# Changing a nanobody against a putative pre-16S rRNA nuclease

The target is a putative pre-16S rRNA nuclease from a Flavobacteriales bacterium.

Target sequence: MGKILACDYGLRRIGIAITDELQMIASPLETVATNEIWEYLSRVIPAEQIEIVVVGEPKGLRGEATDATAAANNFAKRLPKRFDGVQVERVNEMFTSKMASRALVAGGAKKSQRQKKGEIDKISAAIILQDFLASRGSIF

Starting nanobody, numbered sequentially: EVQLVESGGGLVQAGGSLRLSCAASGSTFNILSMGWYRQAPGKQRVVVASIFVNGLPFYSNSVKGRFTISRDNAKNTVYLQMNSLKPEDTAVYYCWLTRLDGKLYWGQGTQVTVSS

Predicted complex (target, then binder):
Amino acid sequence: MGKILACDYGLRRIGIAITDELQMIASPLETVATNEIWEYLSRVIPAEQIEIVVVGEPKGLRGEATDATAAANNFAKRLPKRFDGVQVERVNEMFTSKMASRALVAGGAKKSQRQKKGEIDKISAAIILQDFLASRGSIF
Amino acid sequence: EVQLVESGGGLVQAGGSLRLSCAASGSTFNILSMGWYRQAPGKQRVVVASIFVNGLPFYSNSVKGRFTISRDNAKNTVYLQMNSLKPEDTAVYYCWLTRLDGKLYWGQGTQVTVSS
């Protein structure tokens, strides 16, 4: 059984989260510069035996598509062409992003801390991934 | 190092309730999430519920509306209130915890048995 990776896609940075081998628990993994994402995935997908990549669909505050939305869509379309046997799933970040923002703010993220932005991106990816796992894992 | 100790398991009739607790001790800084998974005999482990440090909960569909997860950050303790229990809820329930650095810890489990 392979692992699942989630990408909280942004124009500058991508937050990464990963599951355990049994696909039960989402953990923050890394924040990666967007221009380095393909090199990063070339290492991680085979090393962690990733079978599914979940890519968020970023939206504006009113649900509109943004430049990040188009870039994330293109990224998701290219993934299975670059990595044979990898499934790609999409989640609507409109709903998940709102939950992630509430979690990060309520969890005490300080607005003056740039290294915490990278941690916020990883945490956002972990929330996306845990939500995906909860909706899938209900069958058993 | 983090240690997790579960309590509150036991035998209960179908339709009954139990409350599980799990206290974390040791290096409990930067906790991101805590939660529960379960394993019935001969079955795979499955997610039950989890809760992030800000109180954001997640539930598997099989327990939504019946189980409630909560946490007390001051005590580094997570709770699972299990109502309307069914025989298929019979399992060993394991507590787990993740930190912001991605490290994962789990406990030894507590048995829940729901008789018909």

All structures and binding outcomes here are computed predictions, untested by experiment.

## Trial 1: N54F and F58L

What happens when the binder's CDR2 loop gains one aromatic ring and loses another? Predicted binding is about the same, so the starting design remains the baseline. Asn54 touches target Ala103, while Phe54 also reaches Met99 and Ile127. The pose shifts, and position 58 trades target Gln130 and Asp131 for Leu133 and Ala134. Gains and losses may cancel.

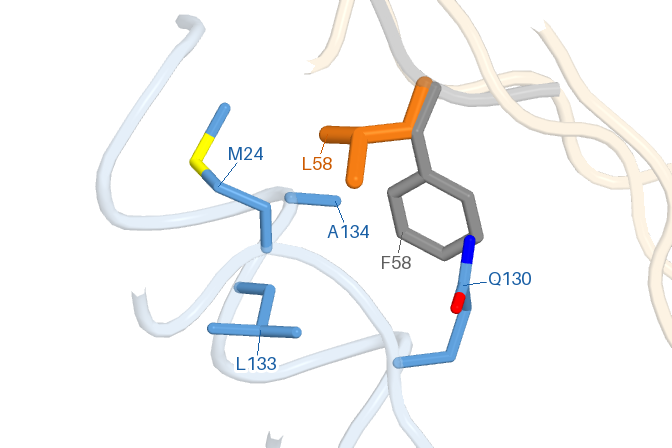
F58L near target Gln130, Leu133 and Ala134 (blue), with the old side chain (gray) overlaid on the new pose and side chain (orange). Each close-up shows one of several predicted models, with close polar atoms joined by dashes; only those that persist from model to model count as bonds in the text.

## Trial 2: L100N, G102T and L104Y

Does a more polar CDR3 help? This variant is a poorer predicted binder, with no reliable pose. In the baseline, Leu100 rests against target Ile123 and binder Leu104 against target Ile25. Disturbing these hydrophobic pairings may be the cost.

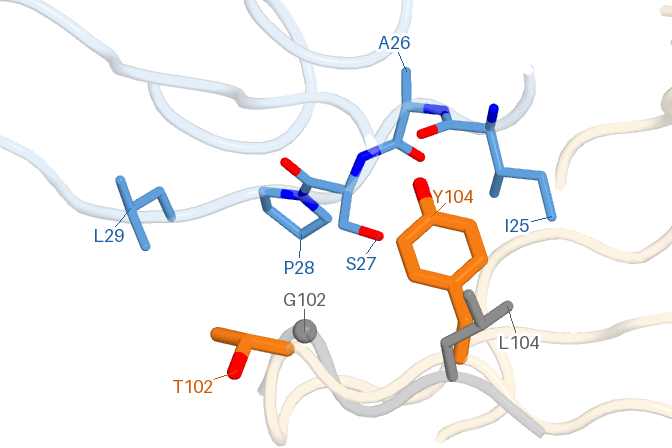
L104Y and G102T overlaid on the earlier pose, near target Ile25, Ser27 and Pro28.

## Trial 3: N54F and L100Y

What about aromatic rings in both loops? The design scores above the baseline and replaces it. Phe54 extends from target Ala103 to Met99, Arg102 and Ile127. Tyr100 keeps leucine's contact with target Ile123 and adds the target's Leu104 and Ala109. Binder Asn30 also gains a backbone hydrogen bond to target Gly107. Larger rings plausibly cover these helices better, though neither change is tested alone.

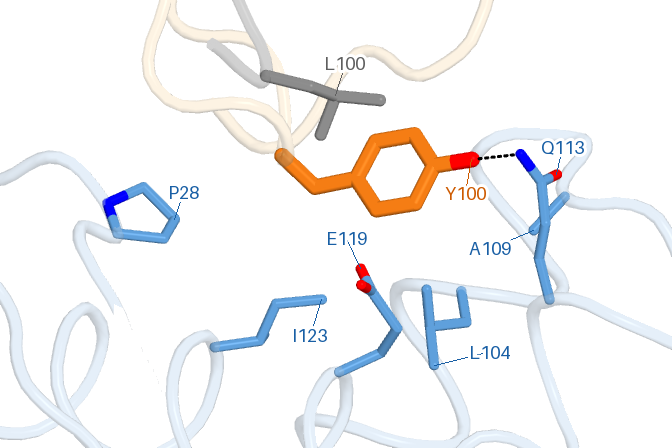
L100Y beside target Leu104, Ala109 and Ile123.

## Trial 4: N30I, F52E and L104M

Can position 52 take a negative charge, alongside isoleucine at 30 and methionine at 104? The variant is predicted to bind far more weakly and cannot be placed with confidence. The baseline's Phe52 lies against target Ile127 and Gln130, where burying glutamate would probably be costly. The other changes may contribute.

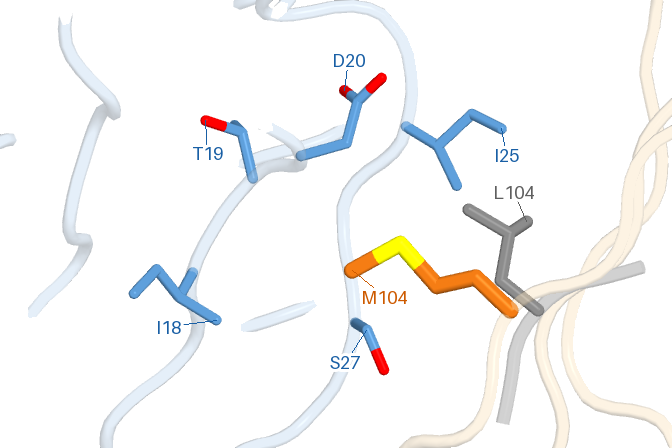
L104M near target Ile18, Asp20 and Ile25.

## Trial 5: I31R, S50L and V53G

Suppose positions 31 and 50 grow while 53 loses its side chain: what follows? The result scores far below the baseline, and its pose is uncertain. Glycine cannot reproduce Val53's packing against target Ala103, Ala106 and Gly107. Binder Ile31 and Ser50 only graze the target, but larger replacements might crowd it.

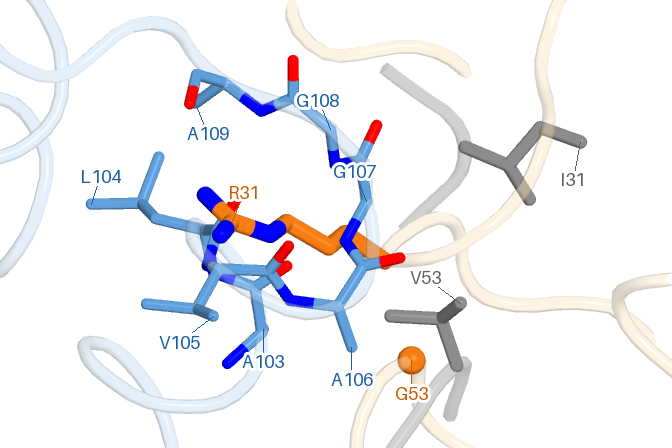
V53G and I31R overlaid on the earlier pose, near target Ala103, Ala106 and Gly107.

## Trial 6: F52K and G102R

How do two added positive charges fare? They make a much poorer predicted binder, without a dependable pose. Lysine may be a poor substitute for Phe52's ring against nonpolar target Ile127. The effect of arginine, replacing a glycine that skims target Ser27 and Pro28, cannot be separated here.

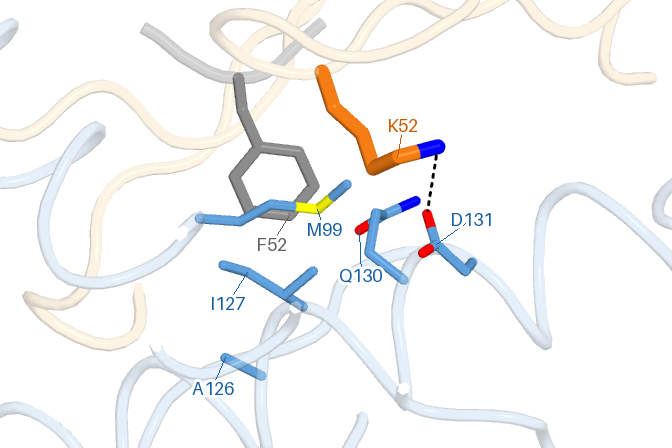
F52K near target Ile127 and Gln130.

## Trial 7: I31N and G102N

Would two neutral, polar asparagines suit the target? This design is predicted to bind much more weakly. Asn102 forms a hydrogen bond to target Ser27, but Asn31 has no stable partner. The pose shifts, separating binder Asn30, Val53 and Phe54 from target Gly107, Ala103 and Met99, respectively. The new contacts apparently fail to repay those losses.

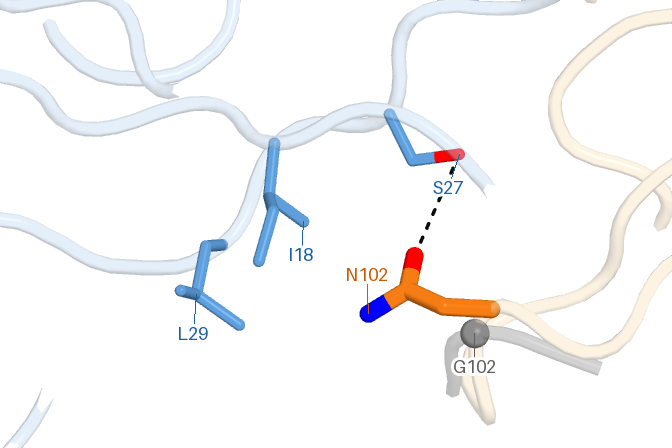
G102N near target Ser27 and Leu29, with the old binder overlaid on the new pose.

## Trial 8: T98L and G102R

What if arginine at 102 comes with leucine at 98? The pair gives a better predicted binder, which becomes the baseline. Where threonine and glycine only brush the target's strand, Leu98 presses against target Ser27, and binder Arg102 against target Pro28 and Leu29. Longer side chains seem to close a gap. This also suggests that F52K was the main liability in trial 6.

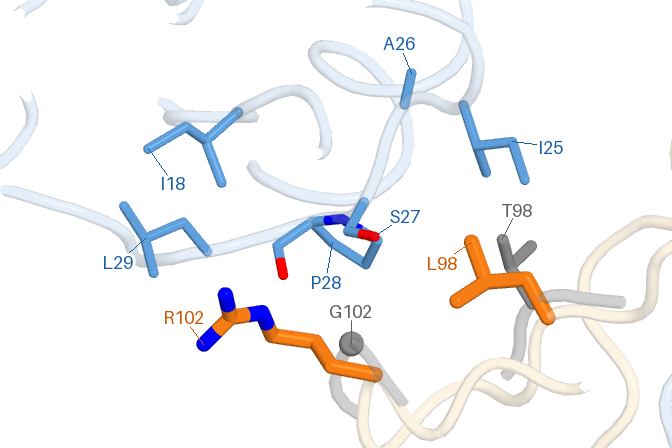
G102R and T98L beside target Ser27, Pro28 and Leu29.

## Trial 9: F54N, Y100F and R102L

What comes of restoring Asn54, removing Tyr100's hydroxyl and putting leucine at 102? The variant scores below the baseline. In that baseline, Tyr100 hydrogen-bonds to the backbone of target Ala103 and Leu104; phenylalanine keeps only the packing. Asn54 exchanges packing against target Met99 for a bond to its backbone, and Leu102 misses target Leu29. Any of these could matter.

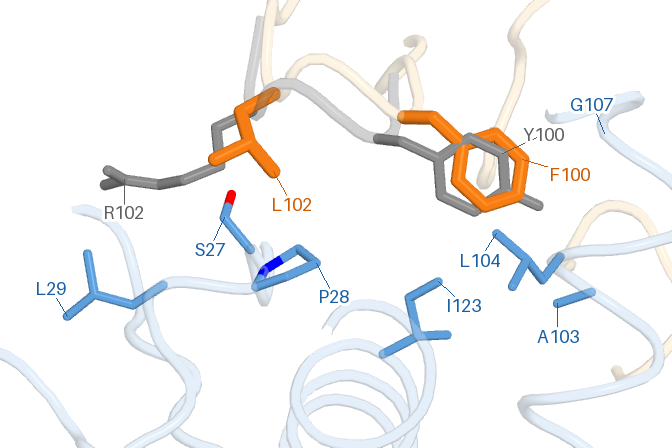
Y100F and R102L near target Pro28, Leu29, Ala103 and Leu104.

## Trial 10: F54V and Y100F

Does Y100F behave differently with valine at 54 and the arginine retained? This version is also predicted to bind more weakly than the baseline. Val54 falls short of target Met99, and Phe100 again lacks the hydrogen bonds. Both losses recur from trial 9, so their shares remain unresolved.

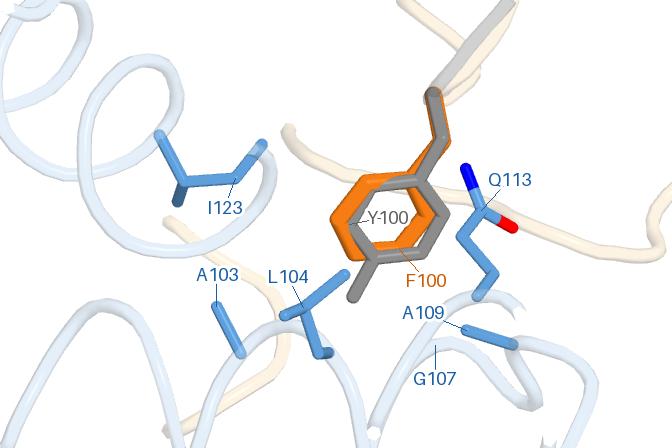
Y100F beside target Ala103, Leu104 and Ile123.

## Trial 11: I31A, S33M and F58I

How does the design respond to shortening 31, lengthening 33 and replacing the ring at 58? It is predicted to bind more tightly, and all three changes enter the baseline. Unlike serine, Met33 reaches target Gln130, which binder Ser50 and Phe52 release. Ile58 keeps target Gln130 and Asp131, Ala31 makes no lasting contact, and binder Val47 gains target Ala134. A better fit along this helix may explain the gain.

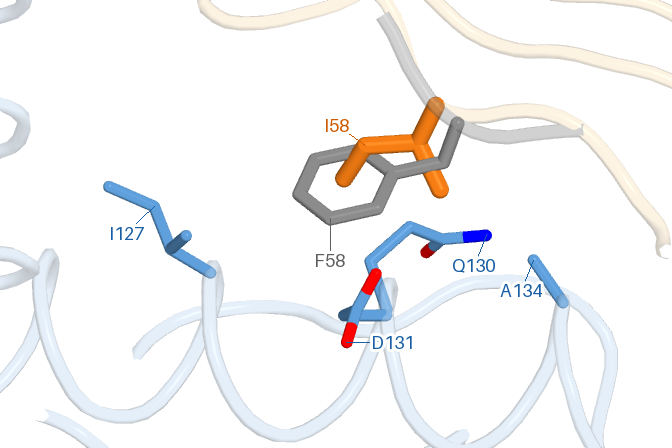
F58I beside target Gln130, Asp131 and Ala134.

## Trial 12: F52M and Y59T

Can methionine and threonine stand in for two CDR2 aromatics? The variant scores about level with the baseline, which stays. Met52 preserves the contact with target Ile127, suggesting that hydrophobic bulk matters more than a ring. Either residue at 59 only grazes target Ala134.

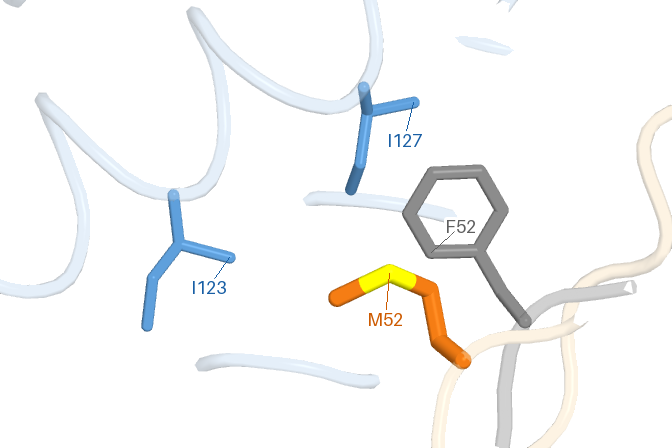
F52M near target Ile123 and Ile127.

## Trial 13: M34I and F52M

And if Met52 is paired with isoleucine at 34? Predicted binding hardly moves, and neither change is kept. Met52 again meets target Ile127, while position 34 has no consistent target contact before or after.

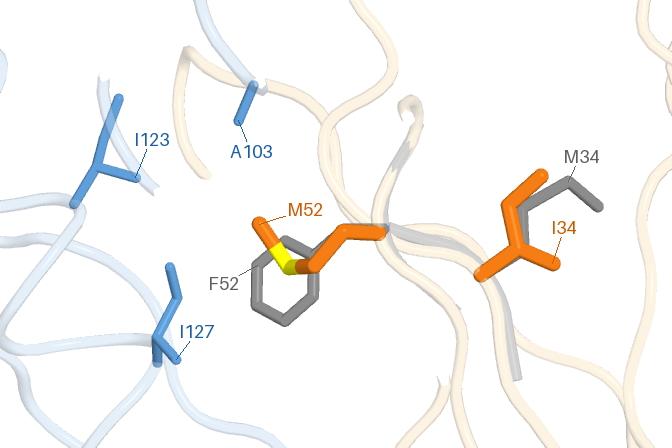
F52M and M34I with target Ala103, Ile123 and Ile127.

## Trial 14: R102D and L104N

What do short polar side chains do in CDR3? They yield a far poorer predicted binder. Asp102 scarcely reaches target Ser27, whereas arginine lies against both it and Leu29. Asn104 gives up most of leucine's contact with target Ile25, which binder Leu98 also loses. This largely nonpolar patch probably needs more hydrocarbon cover.

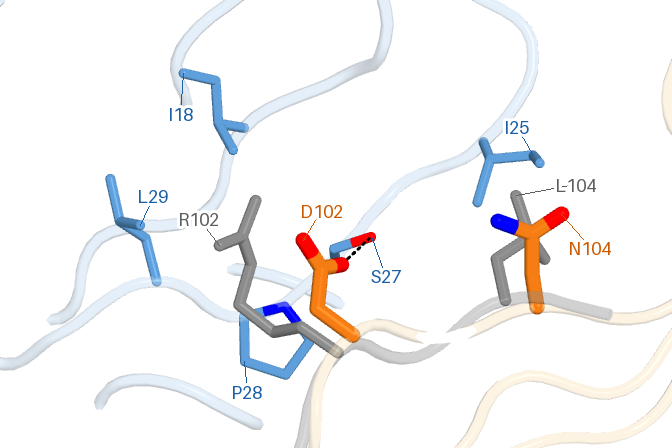
R102D and L104N near target Ile25, Ser27 and Leu29.

## Trial 15: R102Y and L104I

How do tyrosine and isoleucine compare at those positions? The design scores about the same, leaving the baseline in place. Ile104 retains target Ile25, and Tyr102 meets target Pro28 instead of Ser27 and Leu29. A positive charge at 102 therefore seems dispensable.

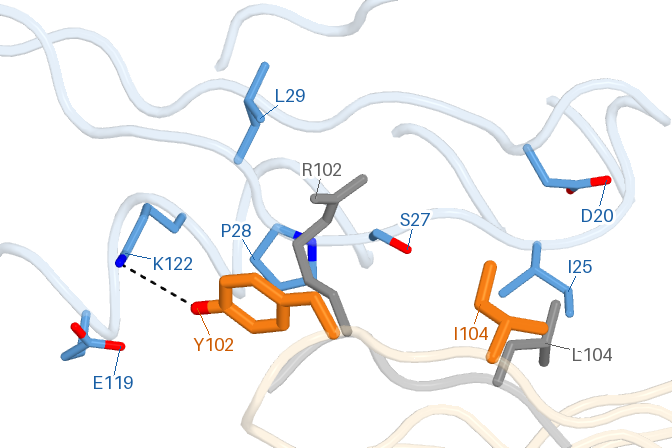
R102Y and L104I near target Ile25, Pro28 and Leu29.

## What this target wants from a binder

The best design comes from trial 11 and carries I31A, S33M, N54F, F58I, T98L, L100Y and G102R. It is a far better predicted binder than the start, with moderate confidence in its modeled interface.

Final sequence: EVQLVESGGGLVQAGGSLRLSCAASGSTFNALMMGWYRQAPGKQRVVVASIFVFGLPIYSNSVKGRFTISRDNAKNTVYLQMNSLKPEDTAVYYCWLLRYDRKLYWGQGTQVTVSS

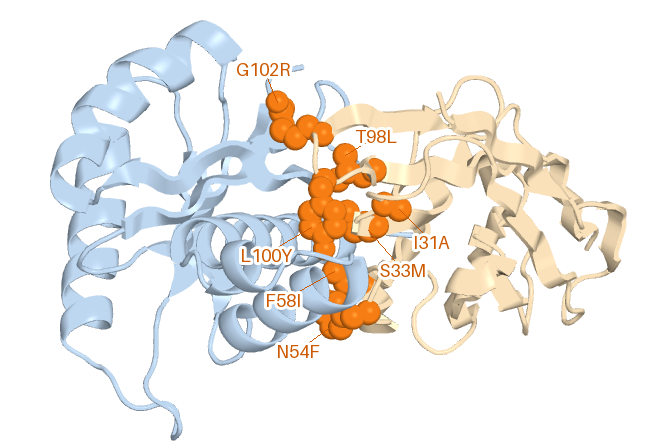
The final complex, with the target pale blue, the binder pale orange and changed side chains as orange spheres.

The predictions favor broad, mostly hydrophobic packing. On the target's helices, that means phenylalanine or methionine at binder position 52, Val53 against target Ala106, and Phe54 reaching target Met99. Binder Met33 and Ile58 meet target Gln130, while Tyr100 combines packing with a hydrogen bond to target Ala103's backbone.

Nearby, binder Tyr37, Arg45 and Val47 cover target Met24, and binder Trp96, Leu98 and Leu104 cover target Ile25. Position 102 appears to suit a large side chain that reaches the strand.

Because the changes come in groups, single-position preferences remain inferences. The predictions disfavor designs that put charge at binder position 52, shrink 53 or 54, remove Tyr100's hydroxyl, or place short polar residues at 102 and 104.